The target is a bacterial 6-carboxy-5,6,7,8-tetrahydropterin synthase: MYELTVRSHFDAAHFLKNYQGKCAHIHGHTWQVEVKIRGNNLDETGMLVDFSLVKKNLRAIAGQLDHSLLNDLAFFKDINPTAENISKIIFYKMEESLKEYPVSVNSVTVWESPGAAATFIKDEEEGGE

The starting design is a helical minibinder of 77 residues: SEEEEEEIEELRRRLFDLMIELVEILDRRPGDGGEDVEEREERFIEYFRAIRQARNLEELEELRREIEREREEIQRQ

A model of the two together, with the target as the first chain:
Amino acid sequence: MYELTVRSHFDAAHFLKNYQGKCAHIHGHTWQVEVKIRGNNLDETGMLVDFSLVKKNLRAIAGQLDHSLLNDLAFFKDINPTAENISKIIFYKMEESLKEYPVSVNSVTVWESPGAAATFIKDEEEGGE
Amino acid sequence: SEEEEEEIEELRRRLFDLMIELVEILDRRPGDGGEDVEEREERFIEYFRAIRQARNLEELEELRREIEREREEIQRQ
């Protein structure tokens, strides 16, 4: 089993509804994003999947969040734009972007600051594994 | 045109970055009056929305002037 790690970032503002604390007020972050991809089979060049492809896909997905007030994006119509919710959204978009490749998305981690991150990991109930 | 659309998007990103700078300046200040904070926050949310909604360079340039005035006001305080 091999695991690849790719990273990107985006700049975005947010605020949290129905919350008491600093995040209830509008503020901005440079959000760091890390995606971990797994698979068993290397191609003829010894790659699980091309890093450039994975980075390009992650950058495109991050670009949908970049330079925005997250609260106004359709993704967050009914949910707060927390690191948890952001990581889940990016996870499923990355999964869709890589569906034609013999790999799986293991996790997405989103840092709202150097000391605070959330990781989404999909439950593997469908494989029973 | 594609070139004009690229100029619009570039200015939109620059104004967003300016708004982030302003938000960060306010976040670093010790507590002001609560009402001043709330009124300013509402204006800032509207600026973020206006930046996204602007349809041409003229609208974005007008927003830039308004946002620069906010910056000057904050620096005066």
């Amino acid at each position: 089993m091999y695991e690849l790690t790719v990273r990107s970032h985006f700049d975005a503002a947010h605020f949290l509804k129905n919350y008491q604390g600093k995040c209830a007020h509008i503020h901005g972050h440079t959000w760091q994003v890390e995606v971990k991809i797994r698979g068993n089979n290397l191609d003829e060049t010894g790659m699980l999947v091309d890093f450039s492809l994975v980075k390009k896909n992650l950058r495109a997905i991050a670009g949908q969040l970049d330079h925005s007030l997250l609260n106004d994006l359709a993704f967050f119509k009914d949910i707060n734009p927390t690191a948890e919710n952001i990581s889940k959204i990016i996870f499923y978009k990355m999964e869709e972007s890589l569906k034609e490749y013999p790999v799986s998305v293991n996790s997405v981690t989103v840092w709202e600051s150097p000391g605070a991150a959330a990781t989404f990991i999909k439950d593997e109930e469908e494989g029973g594994e | 045109s594609e070139e004009e659309e690229e100029e619009i998007e570039e200015l939109r990103r620059r104004l967003f970055d300016l708004m982030i700078e302003l938000v960060e300046i306010l976040d670093r200040r010790p507590g002001d009056g609560g009402e001043d904070v709330e009124e300013r926050e509402e204006r800032f949310i509207e600026y973020f929305r206006a930046i996204r909604q602007a349809r041409n360079l003229e609208e974005l340039e007008e927003l830039r002037r308004e946002i620069e005035r906010e910056r000057e006001e904050i620096q005066r305080q």

The site consists mainly of strand and loop residues. From the binder's first helix, Phe16 lies against target Asp11, Ala12, His67 and Ser68, and Val23 meets target Ile26 and His27. From the second, Phe48 covers target Ala13, Ile26 and Leu69, while its neighbours reach target Phe15, His25 and Asp72. All structures and binding effects described here are computed, not measured. Residues belong to the binder unless labelled as the target's, and each variant is compared with the working design, the best sequence up to that point.

## Variant 1

The p.Arg13Thr/p.Asp27Tyr/p.Phe48Glu substitutions are predicted to reduce affinity sharply. No reliable binding mode emerges. Placing a carboxylate on the nonpolar patch beneath Phe48 is a plausible cause, but the other changes, including replacement of Arg13 beside target His67, may contribute.

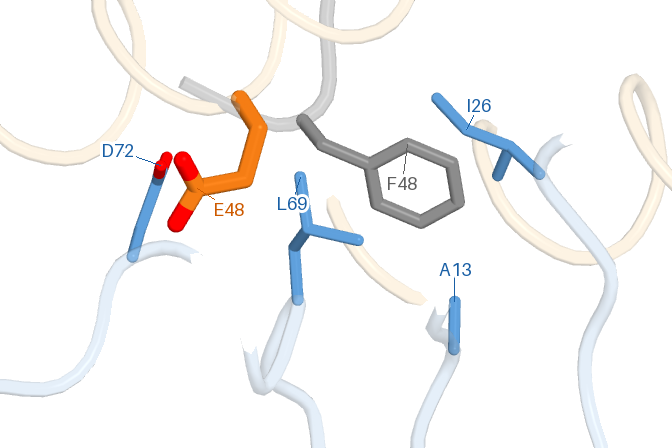
The p.Phe48Glu substitution, with the old side chain in gray, the new in orange, and target Ala13, Ile26, Leu69 and Asp72 in blue. Throughout, dashed lines are the polar contacts of just the one model drawn; some don't hold up in repeat predictions, and the text doesn't count them.

## Variant 2

The p.Phe48Arg variant is likely to bind far less avidly than the working design. This change alone leaves the binder without a dependable placement, suggesting that the patch formed by target Ala13, Ile26 and Leu69 cannot compensate for stripping water from a charged group.

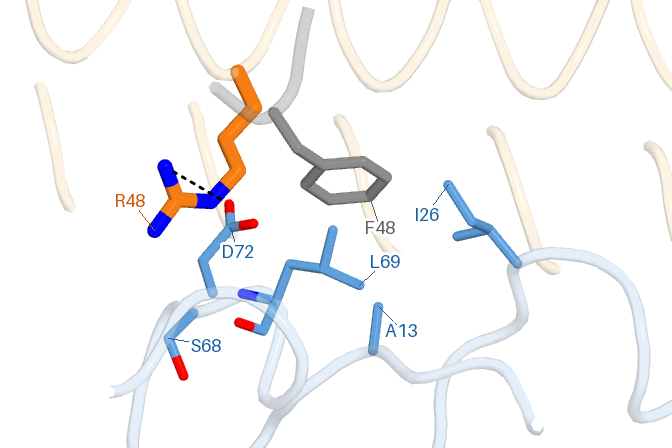
The p.Phe48Arg substitution beside target Ala13, Ile26, Ser68, Leu69 and Asp72.

## Variant 3

With p.Asp17Gln/p.Glu24Leu/p.Glu41Met, the modelled binder performs like the working design. Gln17 removes a negative charge near target Asp11 but gives up a hydrogen bond to target His67. Leu24 reaches target Gly28, and Met41 trades a hydrogen bond to target His25 for broader packing. The binder shifts, and gains and losses appear to cancel. The starting design is retained.

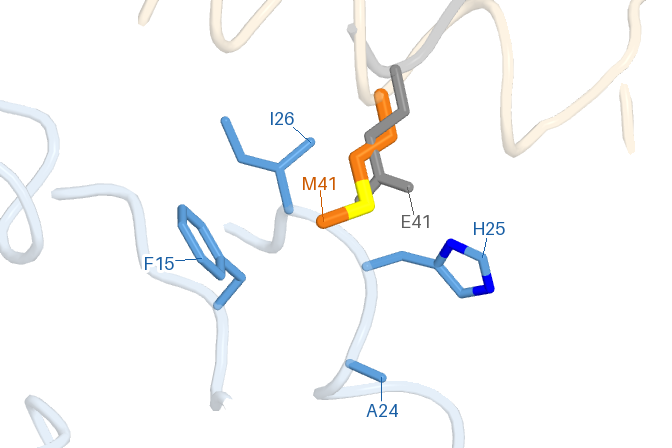
The p.Glu41Met substitution among target Phe15, Ala24, His25 and Ile26.

## Variant 4

The sequence containing p.Asp27Asn is predicted to bind more tightly. Asp27, on the first helix, has no stable partner, whereas Asn27 hydrogen-bonds to the backbone of target Ile26. An amide can donate a hydrogen bond where a carboxylate cannot, which probably outweighs the lost contact between Val23 and target His27. This variant becomes the working design.

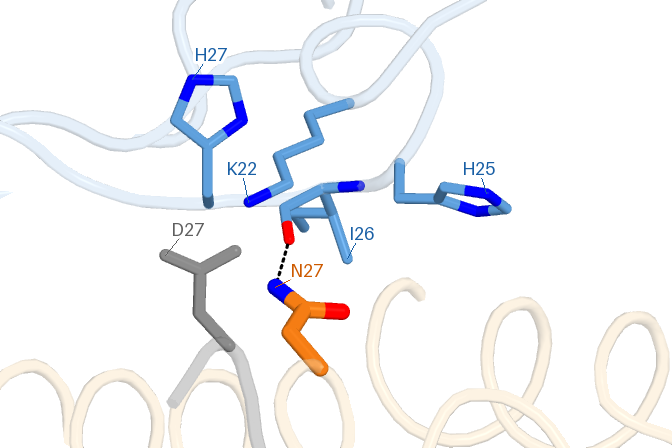
The p.Asp27Asn substitution near target Lys22, His25, Ile26 and His27.

## Variant 5

The p.Val23Ser substitution reduces computed affinity. Serine still touches target Ile26, and Ile20 gains contact with target Ala13, but a small polar side chain is presumably a poorer partner than valine for the target's isoleucine.

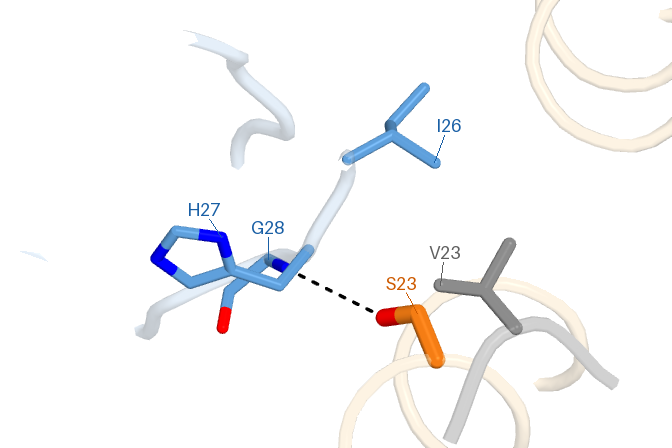
The p.Val23Ser substitution facing target Ile26, His27 and Gly28.

## Variant 6

The p.Phe16His variant is expected to bind less avidly than the working design. Histidine stays against target His67 and Ser68 and adds a hydrogen bond to the former's backbone, but loses target Ala12 and Ala13. Nonpolar coverage here seems worth more than the new bond.

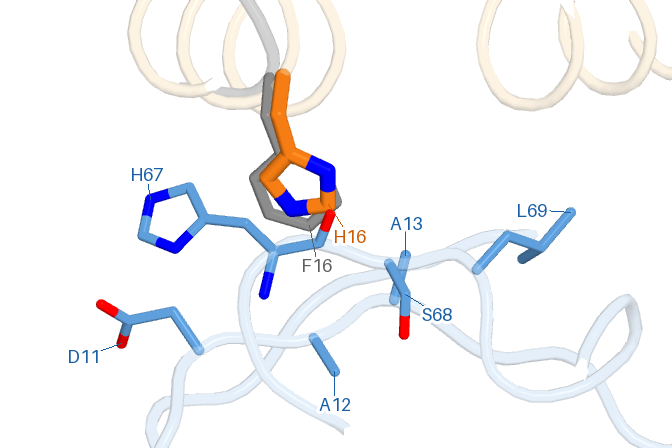
The p.Phe16His substitution with target Ala12, Ala13, His67, Ser68 and their neighbours.

## Variant 7

With p.Arg13Gln/p.Arg49Tyr/p.Arg52Ile, the binder is predicted to underperform the working design by a wide margin. Gln13 keeps contact with target His67, and both Tyr49 and Ile52 rest on target Leu69. However, the salt bridge from Arg49 to target Asp72 disappears, a likely cost that this combination does not isolate.

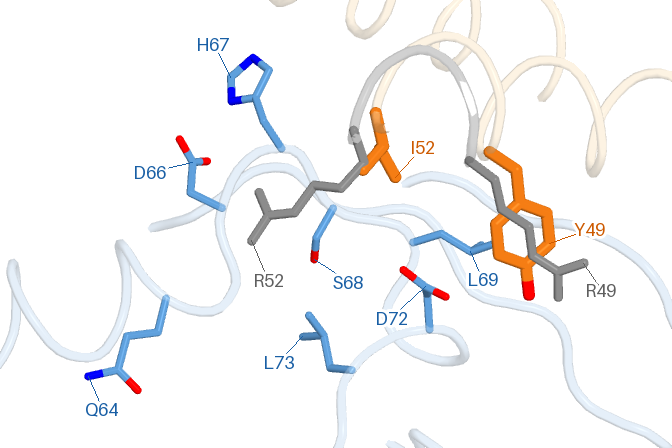
The p.Arg49Tyr/p.Arg52Ile substitutions near target His67, Ser68, Leu69, Asp72 and Leu73.

## Variant 8

The sequence containing p.Phe16Thr/p.Ile20Asn/p.Glu41Leu is predicted to bind much more loosely, with no trustworthy arrangement of the complex. It removes the Phe16 ring, puts a polar group near target Ala13 and Gly28, and forfeits the Glu41 hydrogen bond to target His25. The ring's loss would fit the His16 result, although any of these changes may matter.

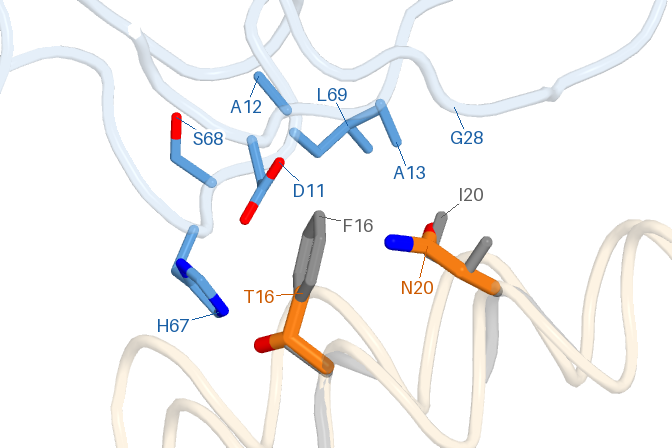
The p.Phe16Thr/p.Ile20Asn substitutions superimposed on the earlier design's pose, near target Ala12, Ala13, Gly28 and His67.

## Variant 9

The p.Asp17Glu substitution is neutral with respect to predicted affinity. Either carboxylate hydrogen-bonds to target His67, so the extra length apparently adds little, despite a new contact between Ile45 and target Leu69. Asp17 stays.

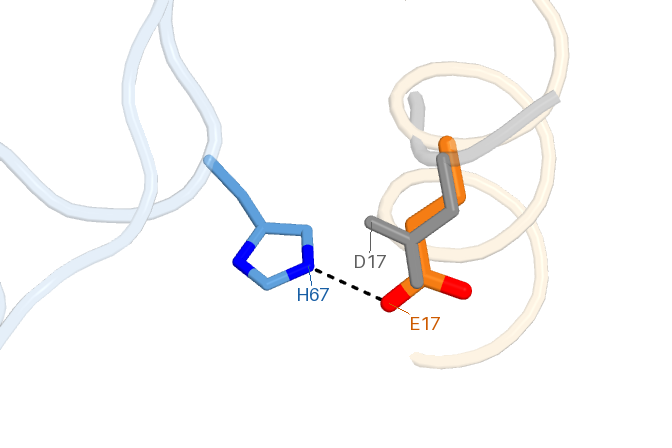
The p.Asp17Glu substitution beside target His67.

## Variant 10

The p.Ile20Met/p.Val23Ile/p.Glu41Ser variant is expected to bind far more avidly than the working design. Where Ile20 only grazes the surface, the longer, flexible Met20 spreads across target Ala12, Ala13, Gly28 and His29. Ile23 spans target Ile26 and His27. Ser41 remains against target His25 but now hydrogen-bonds to the backbone of target Ile26 instead.

Elsewhere, Arg13 gains a salt bridge with target Asp66, while Asn27 and Val37 meet target His27 and His25, respectively. A closer overall fit probably explains the gain, though no single substitution can be credited. All three are carried forward.

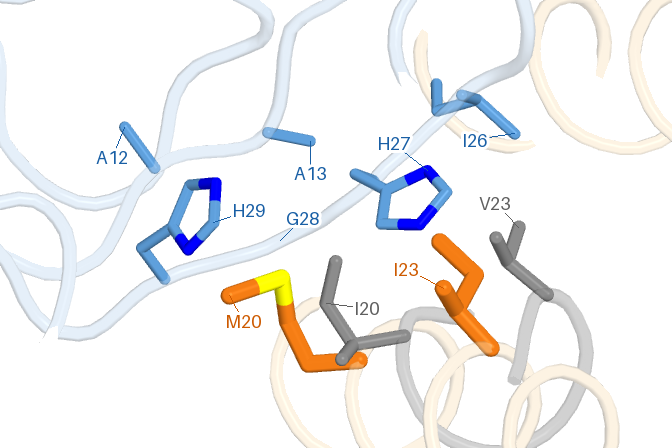
The p.Ile20Met/p.Val23Ile substitutions against target Ala12, Ala13 and Ile26 to His29.

## Variant 11

With p.Glu10Ala/p.Val37Ile/p.Ala50Gly, the modelled binder performs about as well as the working design. Positions 10 and 50 make no lasting contact, and isoleucine at 37 meets target His25 as valine does. The set is not adopted.

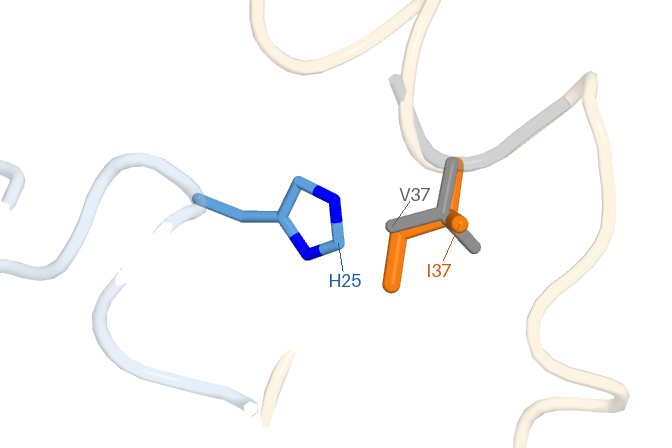
The p.Val37Ile substitution beside target His25.

## Variant 12

The sequence containing p.Arg14Glu is predicted to bind with essentially unchanged tightness. Neither side chain engages the target, which probably explains why the charge reversal is tolerated. Arg14 is retained.

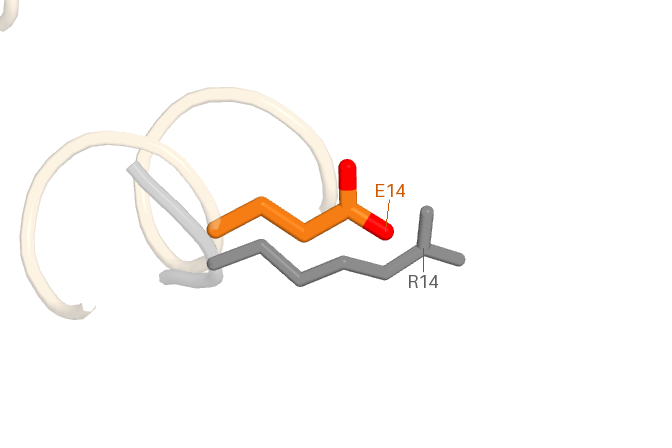
The p.Arg14Glu substitution, with no target residue close enough to draw.

## Variant 13

The p.Phe16Gly/p.Phe48Asn/p.Arg52Tyr substitutions greatly reduce predicted affinity, and the binder cannot be placed with confidence. Both phenylalanines covering the region around target Ala12, Ala13 and Leu69 are gone, and a tyrosine at the peripheral position 52 apparently cannot compensate. Glycine may also destabilise the first helix.

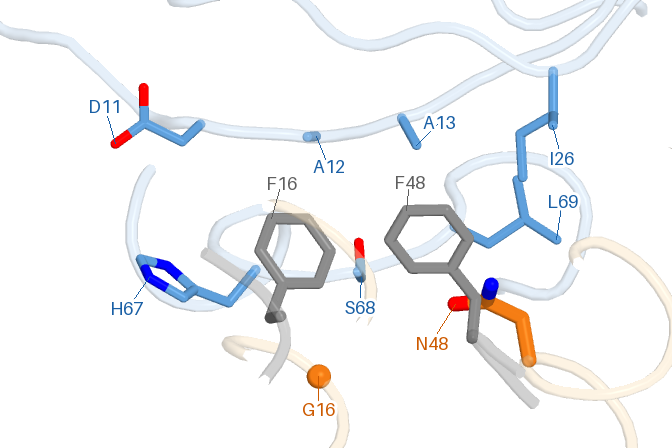
The p.Phe16Gly/p.Phe48Asn substitutions with target Asp11 to Ala13, Ile26 and His67 to Leu69.

## Variant 14

The p.Ile45Met variant is expected to bind much less avidly than the working design. Ile45, on the second helix, bridges target Phe15 and Ile26, whereas methionine keeps only the former. Ser41 also loses its bond to the target backbone, and Asn27 its contact with target His27. The branched shape of isoleucine may therefore help seat this part of the interface.

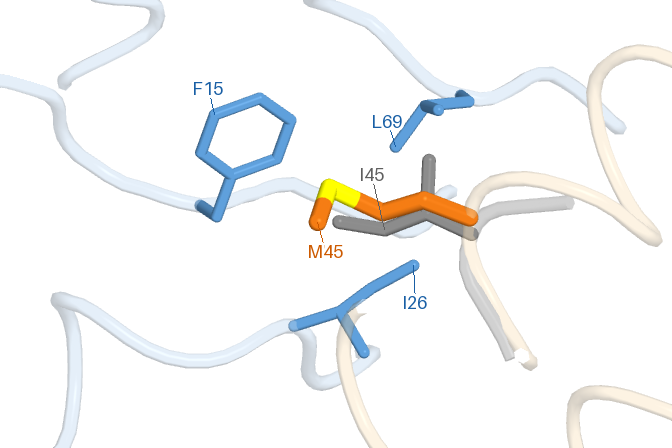
The p.Ile45Met substitution among target Phe15, Ile26 and Leu69.

## Variant 15

With p.Met19Val/p.Glu59Gln/p.Arg64Glu, the binder is computed to perform like the working design, which stays in place. None of these positions steadily touches the target. Phe44 gains contact with target Ile26, while Phe16, Met20 and Asn27 shed some packing, without evident net effect.

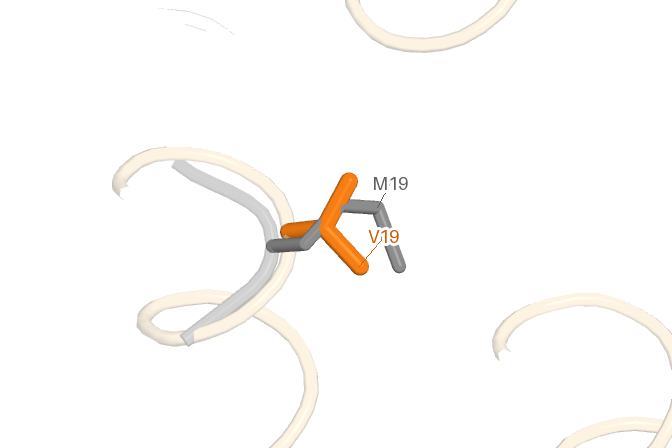
The p.Met19Val substitution, with no target residue near enough to show.

## Variant 16

The sequence containing p.Val37Ile/p.Phe48Leu/p.Gln75Glu is predicted to bind more tightly, and becomes the working design. Leu48 preserves nonpolar contact with target Ile26 and Leu69, and Phe44 now reaches target Ile26, although positions 20 and 48 both lose target Ala13. Ile37 stays on target His25, and Glu75 has no stable partner on the target.

Because p.Val37Ile also occurs in a neutral set, leucine is a plausible contributor. It is not tested alone, however, and the contacts do not clearly explain the gain.

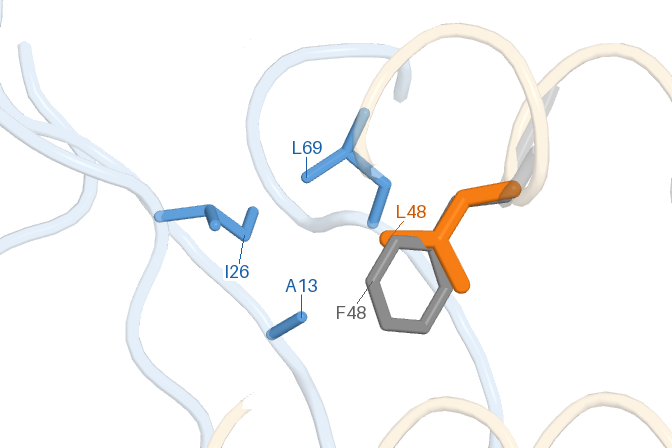
The p.Phe48Leu substitution over target Ala13, Ile26 and Leu69.

## Variant 17

The p.Arg64Glu substitution is neutral with respect to computed affinity and is not kept. This third-helix position makes no persistent target contact with either charge, consistent with variant 15.

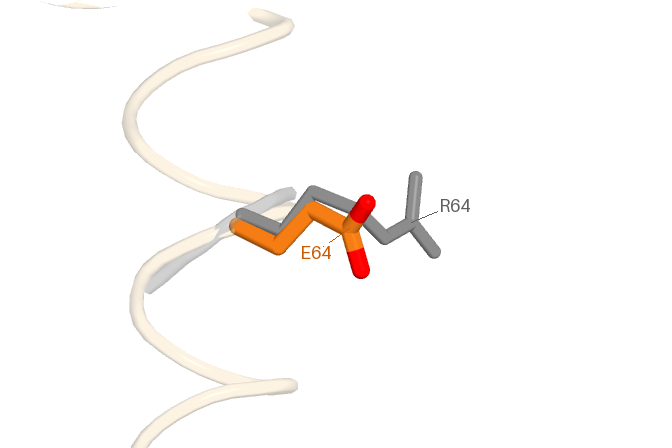
The p.Arg64Glu substitution, with no target residue within drawing range.

## The final design and the target's preferences

The best design overall is variant 16, which is predicted to bind far better than the starting design. It carries p.Ile20Met/p.Val23Ile/p.Asp27Asn/p.Val37Ile/p.Glu41Ser/p.Phe48Leu/p.Gln75Glu, and its interface is modelled with confidence.

Its sequence is: SEEEEEEIEELRRRLFDLMMELIEILNRRPGDGGEDIEERSERFIEYLRAIRQARNLEELEELRREIEREREEIERQ

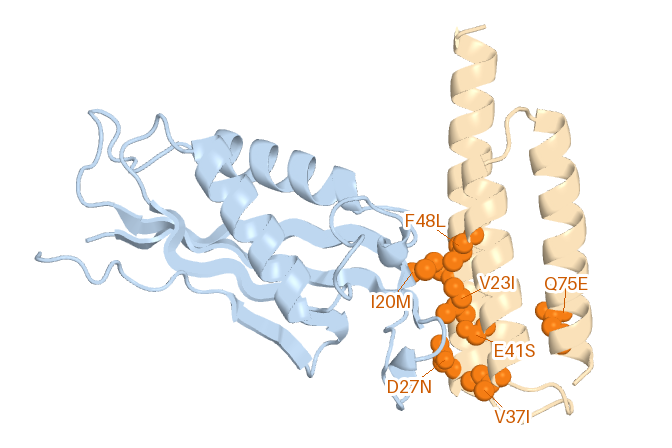
The final complex, with the target in pale blue, the binder in pale orange and side chains that differ from the start as orange spheres.

The predictions favor a nonpolar face built from the first two helices. Target Ile26 is its focus, surrounded by Ile23, Phe44, a branched Ile45 and a hydrophobic residue at 48, where leucine or phenylalanine serves. Alongside, they favor phenylalanine at 16 against target Ala12, His67 and Ser68 and, within the combination tested, methionine at 20 reaching target Gly28 and His29.

Around this face, the favored design uses neutral polar side chains, Asn27 and Ser41, to bond to the backbone of target Ile26. Arg13 and Arg49 pair with target Asp66 and Asp72, and a carboxylate at 17 bonds to target His67. The predictions argue against charge at 48, smaller polar residues at 16 or 23, methionine at 45 and, less certainly, loss of Arg49. The changes tried away from the interface, at positions such as 14 and 64, leave expected affinity about the same.